User: How can a small helical binder grip a surface where acidic side chains, which are costly to pull away from water, lie among tyrosines and isoleucines? The target is Immunity protein 22 from Clostridium, and the binder is a 66-residue minibinder.

Target sequence: MEIEGVVSLWGGNFNSIIELENYVSLGYTADGDQIYSKFANEFDFGHTDDDSIEYEFYKEQLVSIEVLLKSVSYSEIISDRFKNLLGKNKFDKPVNAIVLLYDYKHEEDIISSDNVKYIGCVSYL

Starting binder: MLREEATEALRQIKAHPEEGIEERAASLMALIRRFKEIDPPRAKRIYRRLERFFRQTGREFPFPLN

Backbone model:
Amino acid sequence: MEIEGVVSLWGGNFNSIIELENYVSLGYTADGDQIYSKFANEFDFGHTDDDSIEYEFYKEQLVSIEVLLKSVSYSEIISDRFKNLLGKNKFDKPVNAIVLLYDYKHEEDIISSDNVKYIGCVSYL
Amino acid sequence: MLREEATEALRQIKAHPEEGIEERAASLMALIRRFKEIDPPRAKRIYRRLERFFRQTGREFPFPLN
Repeated sequence: MEIEGVVSLWGGNFNSIIELENYVSLGYTADGDQIYSKFANEFDFGHTDDDSIEYEFYKEQLVSIEVLLKSVSYSEIISDRFKNLLGKNKFDKPVNAIVLLYDYKHEEDIISSDNVKYIGCVSYL
Repeated sequence: MLREEATEALRQIKAHPEEGIEERAASLMALIRRFKEIDPPRAKRIYRRLERFFRQTGREFPFPLN
């Protein structure tokens, strides 16, 4: 569901930054129709704007919310809010990648895929 | 709206990456820099998508973000 001012977070493990980039990349036909990313298809959220997805890849698996979110937009605000949401400063399992979808609250019907697991949604305002 | 203009320009570059792409990317960079004055995080994400598209299509990306 599109909601301005929130960000949804996923975590997962990828073999390379190239695999992560391929997973979240979206394209366009010559007619201007969007070709959805594999990420969008797996979680059934459809059309997204190029500026609504953010991701980071790490050379090793990490658990710390603050470390994993250090380089993302609004990092101080959303790190604090994700810690409050989870009740701790750690993900349940180590991950080497995160994906953020801005202005979208994910429906919890599809929690995980072979690639990533949904963590939650917080405000970045 | 600068955001909509910038994302539309990026979409057009991705849909039609033929001759003239550097000129169109330079025009998009002008929109990105103006948008950065309003919403720096979103402007940076658009910039990174343009840069990544150039890399993925085997092109050098000559535009710094100020």

Model: It has to repay the lost water with salt bridges, hydrogen bonds or nonpolar packing. The starting design meets the target mainly through helices 1 and 3. All structures and changes in binding described here are computed, not measured. Each round makes one edit to the baseline, the best design so far.

User: What does R52W do in helix 3?

Model: R52W is predicted to be beneficial. The arginine rests against target E21 and Y55, whereas tryptophan lies against E21 and S25 and hydrogen-bonds to E21. Elsewhere, binder T7 now meets target D51, and binder R49 hydrogen-bonds to target Y55, so the gain may extend beyond the edited site. W52 enters the baseline.

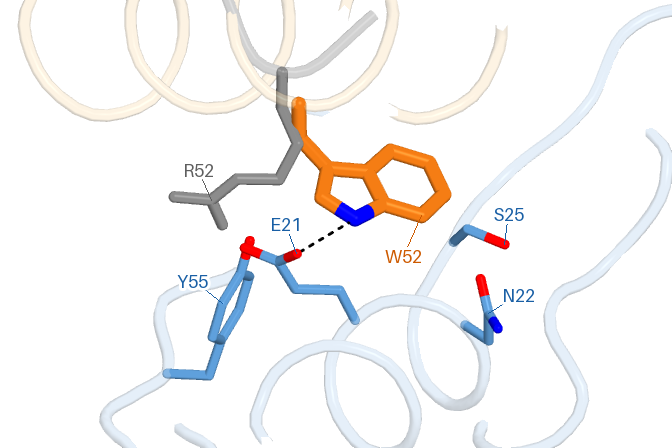
R52W near target E21, N22, S25 and Y55, with the old side chain gray, the new one orange and target residues blue. Each close-up shows one of several predicted models, with close polar atoms joined by dashes; the text counts only contacts that most of the models share.

User: And R11T, in helix 1?

Model: R11T is predicted to be neutral. Both side chains lean on target Y28, which suggests that this contact needs neither arginine's length nor its charge. The baseline keeps R11.

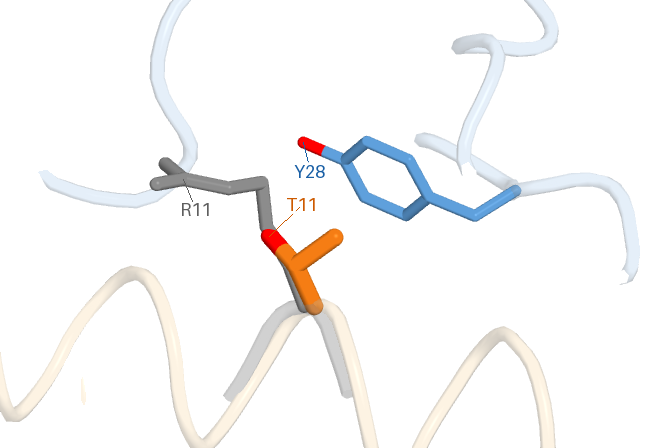
R11T beside target Y28.

User: What about D39M, in a loop?

Model: With D39M, the modelled interaction gets much weaker. The aspartate only grazes target Y74, yet the methionine variant cannot be placed reliably on the target. That faint contact does not explain the loss, though aspartate might help shape the loop before helix 3. D39 stays.

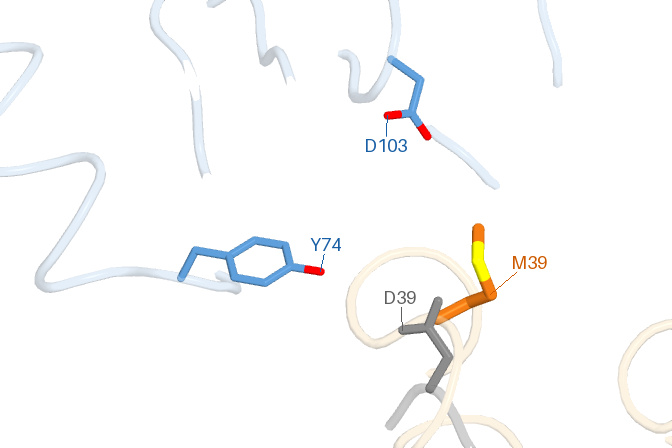
D39M with target Y74 and D103.

User: How does K36A fare in helix 2?

Model: K36A leaves the modelled interaction about the same. Neither residue makes lasting contact with the target, so there is probably little to gain or lose. The edit is not kept.

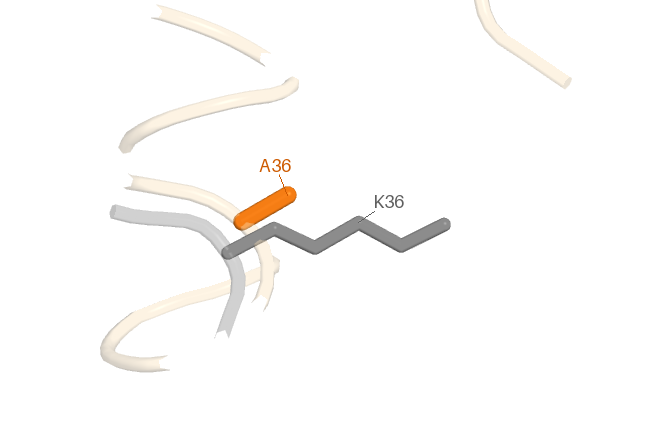
K36A, with no target residue close enough to draw.

User: What happens with W52S?

Model: The modelled interaction gets stronger with W52S. Serine still touches target E21, while the tryptophan's hydrogen bond and its contact with target S25 disappear. Binder R55 now reaches target I18. Since serine ranks above tryptophan, and tryptophan above arginine, neither bulk nor positive charge seems necessary here, and a small residue may let its neighbours settle closer. S52 is carried forward.

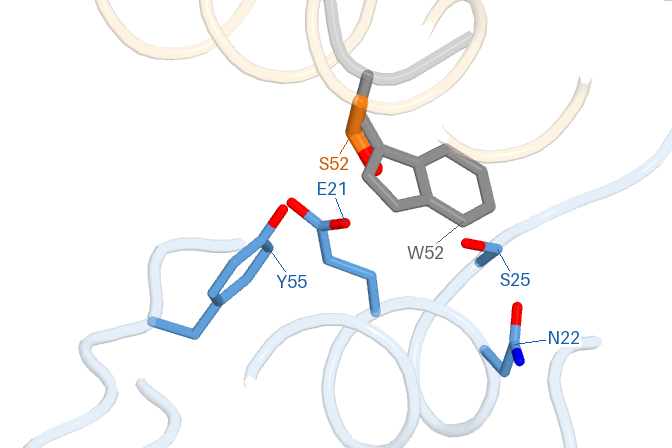
W52S among target E21, N22, S25 and Y55.

User: And R45V, in helix 3?

Model: R45V is predicted to be strongly deleterious. The arginine hydrogen-bonds to target S73 and the D51 backbone, and lies against D51 and Y102. Valine touches target D51 and E54, but its side chain cannot form hydrogen bonds. The binder shifts: its P40 and P41 gain contacts around target S73, Y74 and Y102, while its T7, L10 and R11 lose theirs. R45 appears to set the binder's orientation, and it stays.

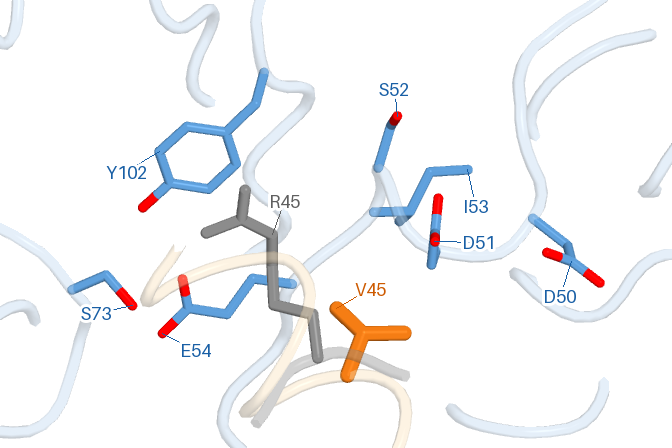
R45V with target D51, E54, S73, Y102 and their neighbours.

User: What does R55K do, farther along that helix?

Model: R55K is predicted to be neutral. Arginine touches target I18 and forms a salt bridge with E21, which lysine only brushes. Binder R48 and S52 also each lose a contact. These interactions may matter little, or the retained charge may compensate. The baseline keeps R55.

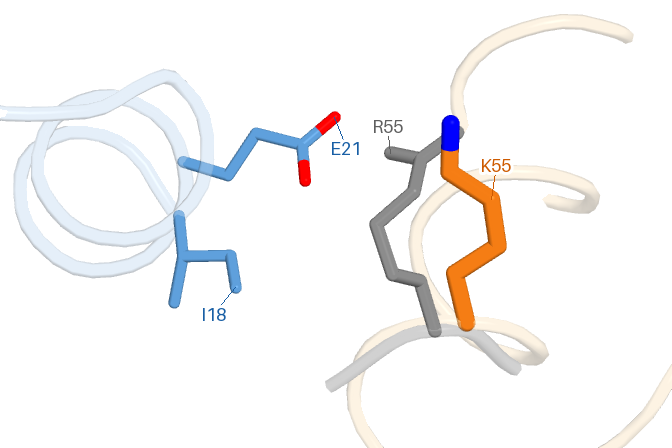
R55K near target I18 and E21.

User: How about K44L, also in helix 3?

Model: K44L makes the modelled interaction much weaker. Lysine makes only glancing contact with target S71, and the leucine variant has no dependable bound position. The contacts leave this unexplained, although losing positive charge near an acidic target could contribute. K44 is retained.

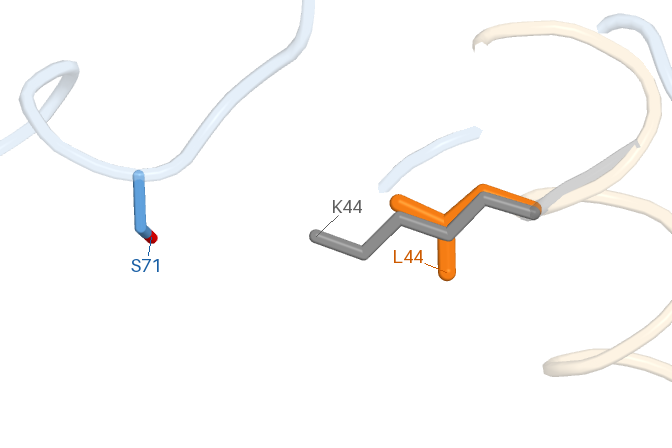
K44L near target S71, with the variant laid onto the earlier design's pose.

User: What comes of L10K in helix 1?

Model: L10K is predicted to be highly deleterious. Leucine sits against target D50. Lysine keeps that contact and adds a salt bridge, while binder T7 loses touch with target D51. The new charge pair may not repay the cost of partly burying lysine, especially as binder K14 already pairs with target D50. L10 stays.

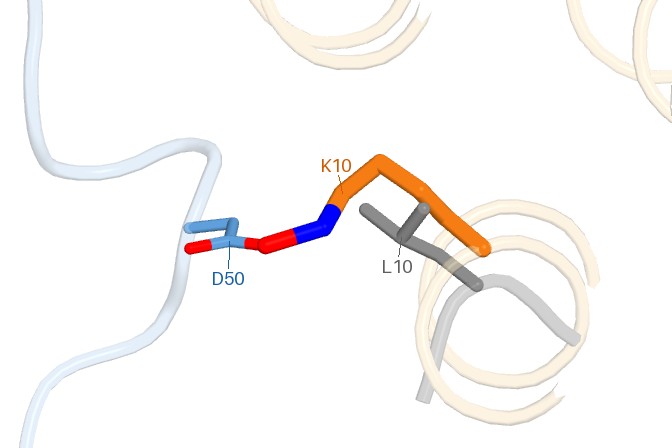
L10K beside target D50.

User: And Q56R, in helix 3?

Model: The modelled interaction gets far weaker with Q56R. Glutamine lies against target E21 and hydrogen-bonds to its backbone and to N22 and S25. Arginine retains only the E21 packing and the S25 bond. Binder T7 also leaves target D51, and binder R49 loses its hydrogen bond to target Y55. The longer, charged side chain probably fits poorly despite the nearby acid, and the edit is dropped.

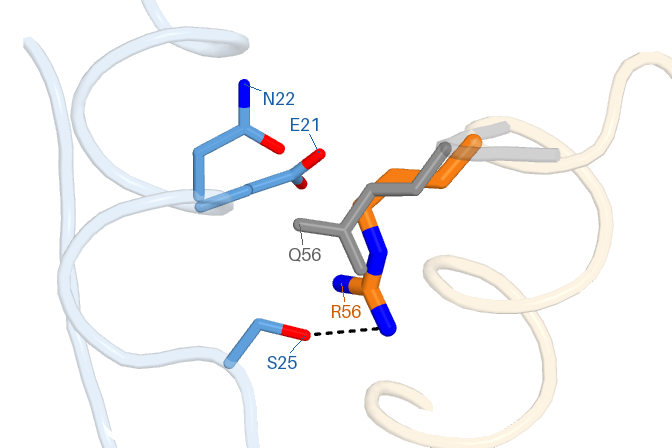
Q56R with target E21, N22 and S25.

User: What about R42Q, early in helix 3?

Model: R42Q is predicted to be strongly deleterious. Arginine forms salt bridges with target D51 and D103, and with glutamine no reliable complex emerges. A shorter, uncharged side chain presumably cannot tie those two acids together. R42 remains.

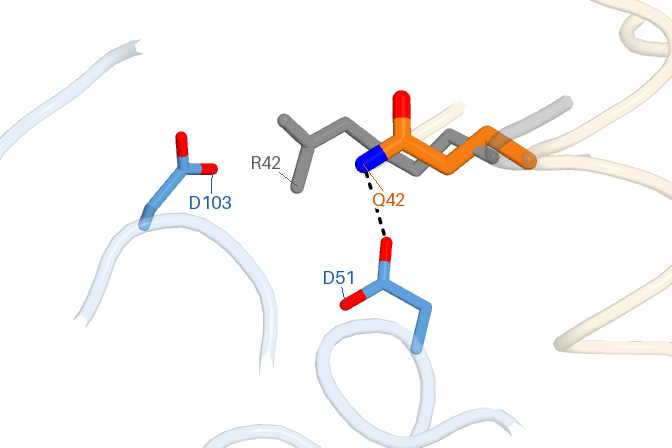
R42Q near target D51 and D103.

User: And R42Y at the same position?

Model: R42Y also makes the modelled interaction much weaker. Tyrosine still rests on target D51 but forms neither salt bridge. Binder T7 gains a hydrogen bond to that aspartate as binder R45 loses its packing there, and binder R11 replaces R3 as the partner of target D49. Both substitutions point to a need for positive charge at position 42, so the baseline is unchanged.

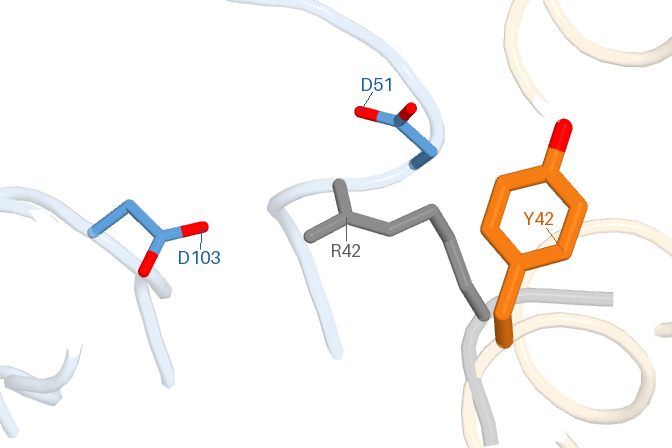
R42Y with target D51 and D103.

User: What does R48E do in helix 3?

Model: R48E is predicted to be highly deleterious. Arginine pairs with target E56 and hydrogen-bonds to the Y55 backbone, while the glutamate variant cannot be positioned with confidence. The likely reason is that an attraction becomes a repulsion between two acids. R48 stays.

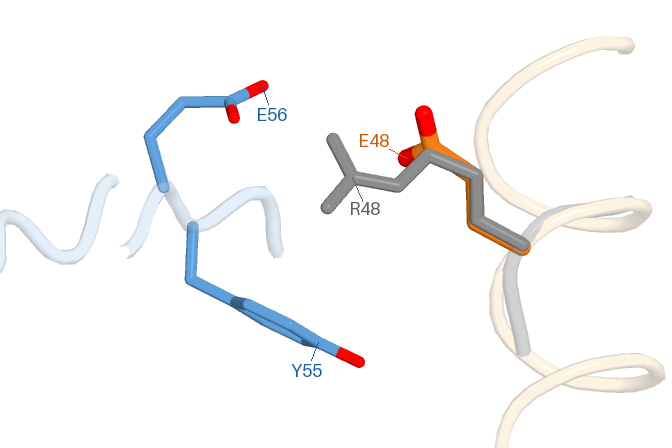
R48E near target Y55 and E56, with the variant laid onto the earlier design's pose.

User: How does R45S fare?

Model: With R45S, the modelled interaction gets far weaker. Serine touches target D51 and hydrogen-bonds to the backbone of D50 and I53, but lacks arginine's reach to S73 and Y102. As with valine, the binder moves, gaining contacts through P40 and P41 and losing them along helix 1. Polarity alone seems insufficient, and R45 is kept.

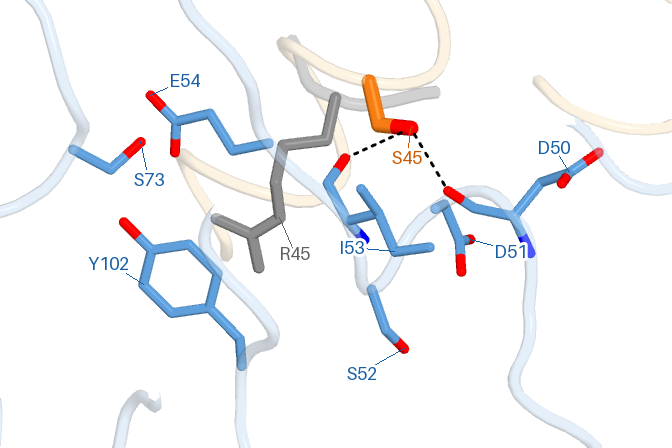
R45S with target D50, D51, I53, S73, Y102 and their neighbours.

User: What about Q56L?

Model: Q56L is predicted to be beneficial. Leucine gives up glutamine's hydrogen bonds to target E21, N22 and S25, and nestles against I18 and E21. Exposed hydrogen bonds compete with water, so covering the nonpolar I18 may be worth more. That would also fit the result for arginine, which loses bonds without gaining this packing. L56 joins S52 in the baseline.

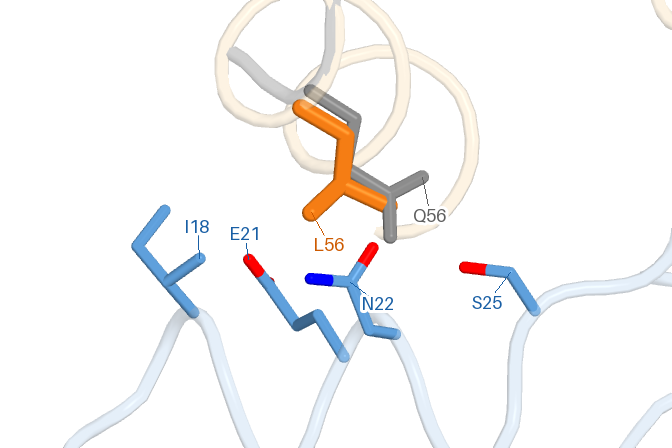
Q56L among target I18, E21, N22 and S25.

User: And G20N, in a loop?

Model: The modelled interaction is essentially unchanged by G20N. Neither residue steadily touches the target, and the loop appears to accept the added side chain. The baseline keeps G20.

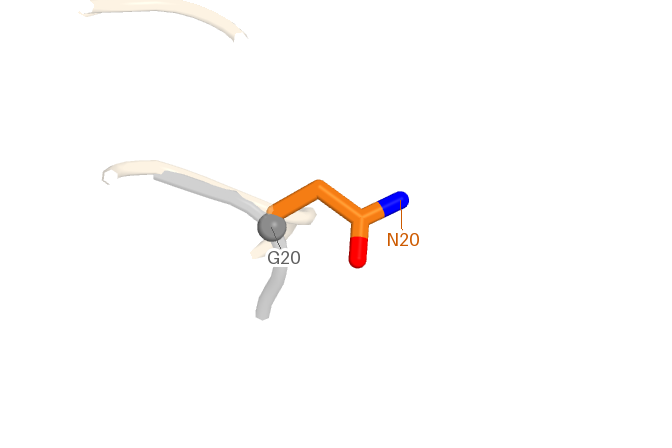
G20N, with no target residue near enough to draw.

User: What does I46V do in helix 3?

Model: I46V is predicted to be neutral. Valine, one carbon smaller, preserves the contact with target D51, although binder R42 no longer packs against that residue. Either branched side chain seems adequate, and I46 stays.

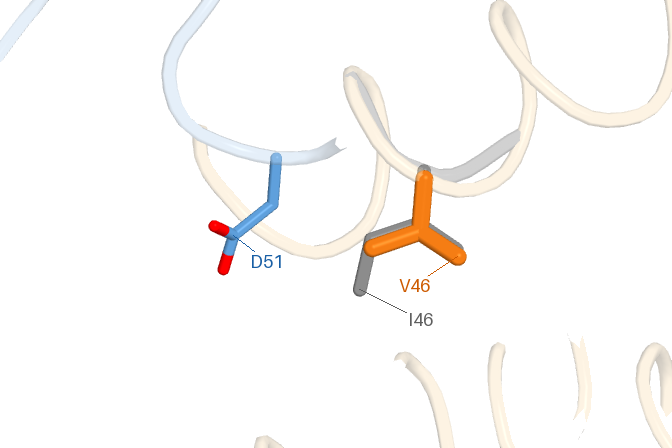
I46V beside target D51.

User: What does R48E do with L56 in the baseline?

Model: R48E again makes the modelled interaction much weaker. It removes the arginine that holds target E56 and the Y55 backbone, and no trustworthy bound arrangement results. The packing at binder L56 apparently cannot offset the charge reversal, so R48 remains.

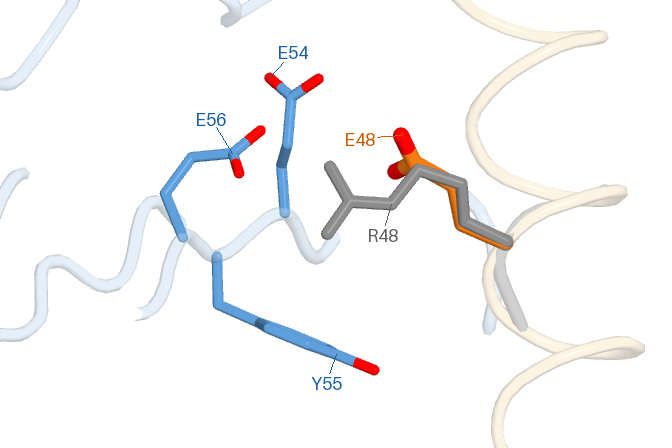
R48E near target E54, Y55 and E56, with the variant laid onto the earlier design's pose.

User: And R49A, next door?

Model: R49A is predicted to be neutral. Arginine lies across target D50, I53 and Y55 and hydrogen-bonds to the I53 backbone, while alanine touches only D50. Binder P41, R45 and L56 gain packing on target S73, I53 and N22, respectively, while binder R3, R45 and S52 each lose a polar contact. These changes may balance, so a well-connected residue need not be essential. The edit is not kept.

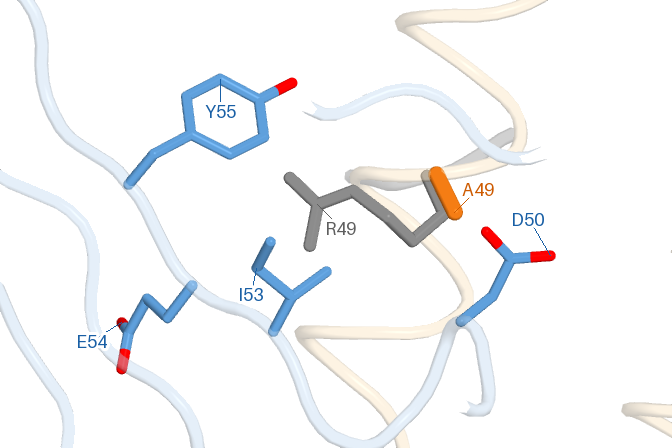
R49A with target D50, I53, E54 and Y55.

User: Which design ranks best overall?

Model: The best differs from the start by R52S and Q56L, and its predicted interaction is far stronger. Its sequence is: MLREEATEALRQIKAHPEEGIEERAASLMALIRRFKEIDPPRAKRIYRRLESFFRLTGREFPFPLN

In this confidently modelled complex, binder S52 hydrogen-bonds to target E21 and Y55, while binder R55 and L56 both cover target I18 and E21.

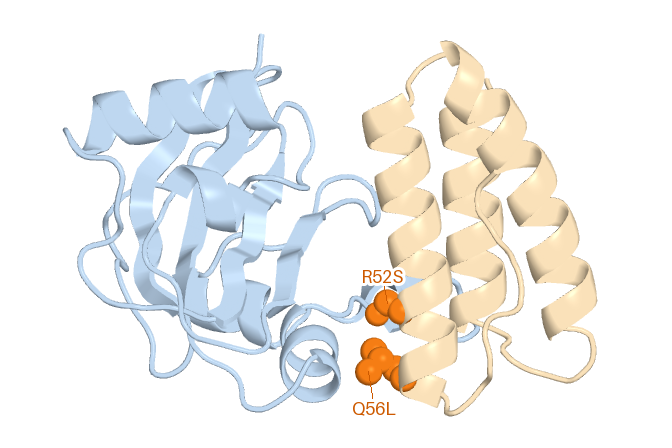
The whole final complex, with the target pale blue, the binder pale orange and the side chains changed by R52S and Q56L as orange spheres.

User: So what does this target want from a binder?

Model: The predictions favor arginines at binder positions 42, 45 and 48 in helix 3. R42 bridges target D51 and D103, R45 reaches the target's D51 backbone, S73 and Y102, and R48 pairs with target E56. Farther along, they favor a small polar serine at 52 and a nonpolar leucine at 56, facing target E21 and I18. They also favor keeping binder L10, D39 and K44, although direct contacts say little about why the latter two matter.

Binder positions 11, 20, 36, 46, 49 and 55 tolerate the edits tried, while the contacts of binder R3, K14 and H16 are untested. The predictions argue against removing the charge at 42, shortening 45 or reversing the charge at 48. They also warn against adding positive charge just because an acid is close: lysine at 10 and arginine at 56 both make the modelled interaction much weaker.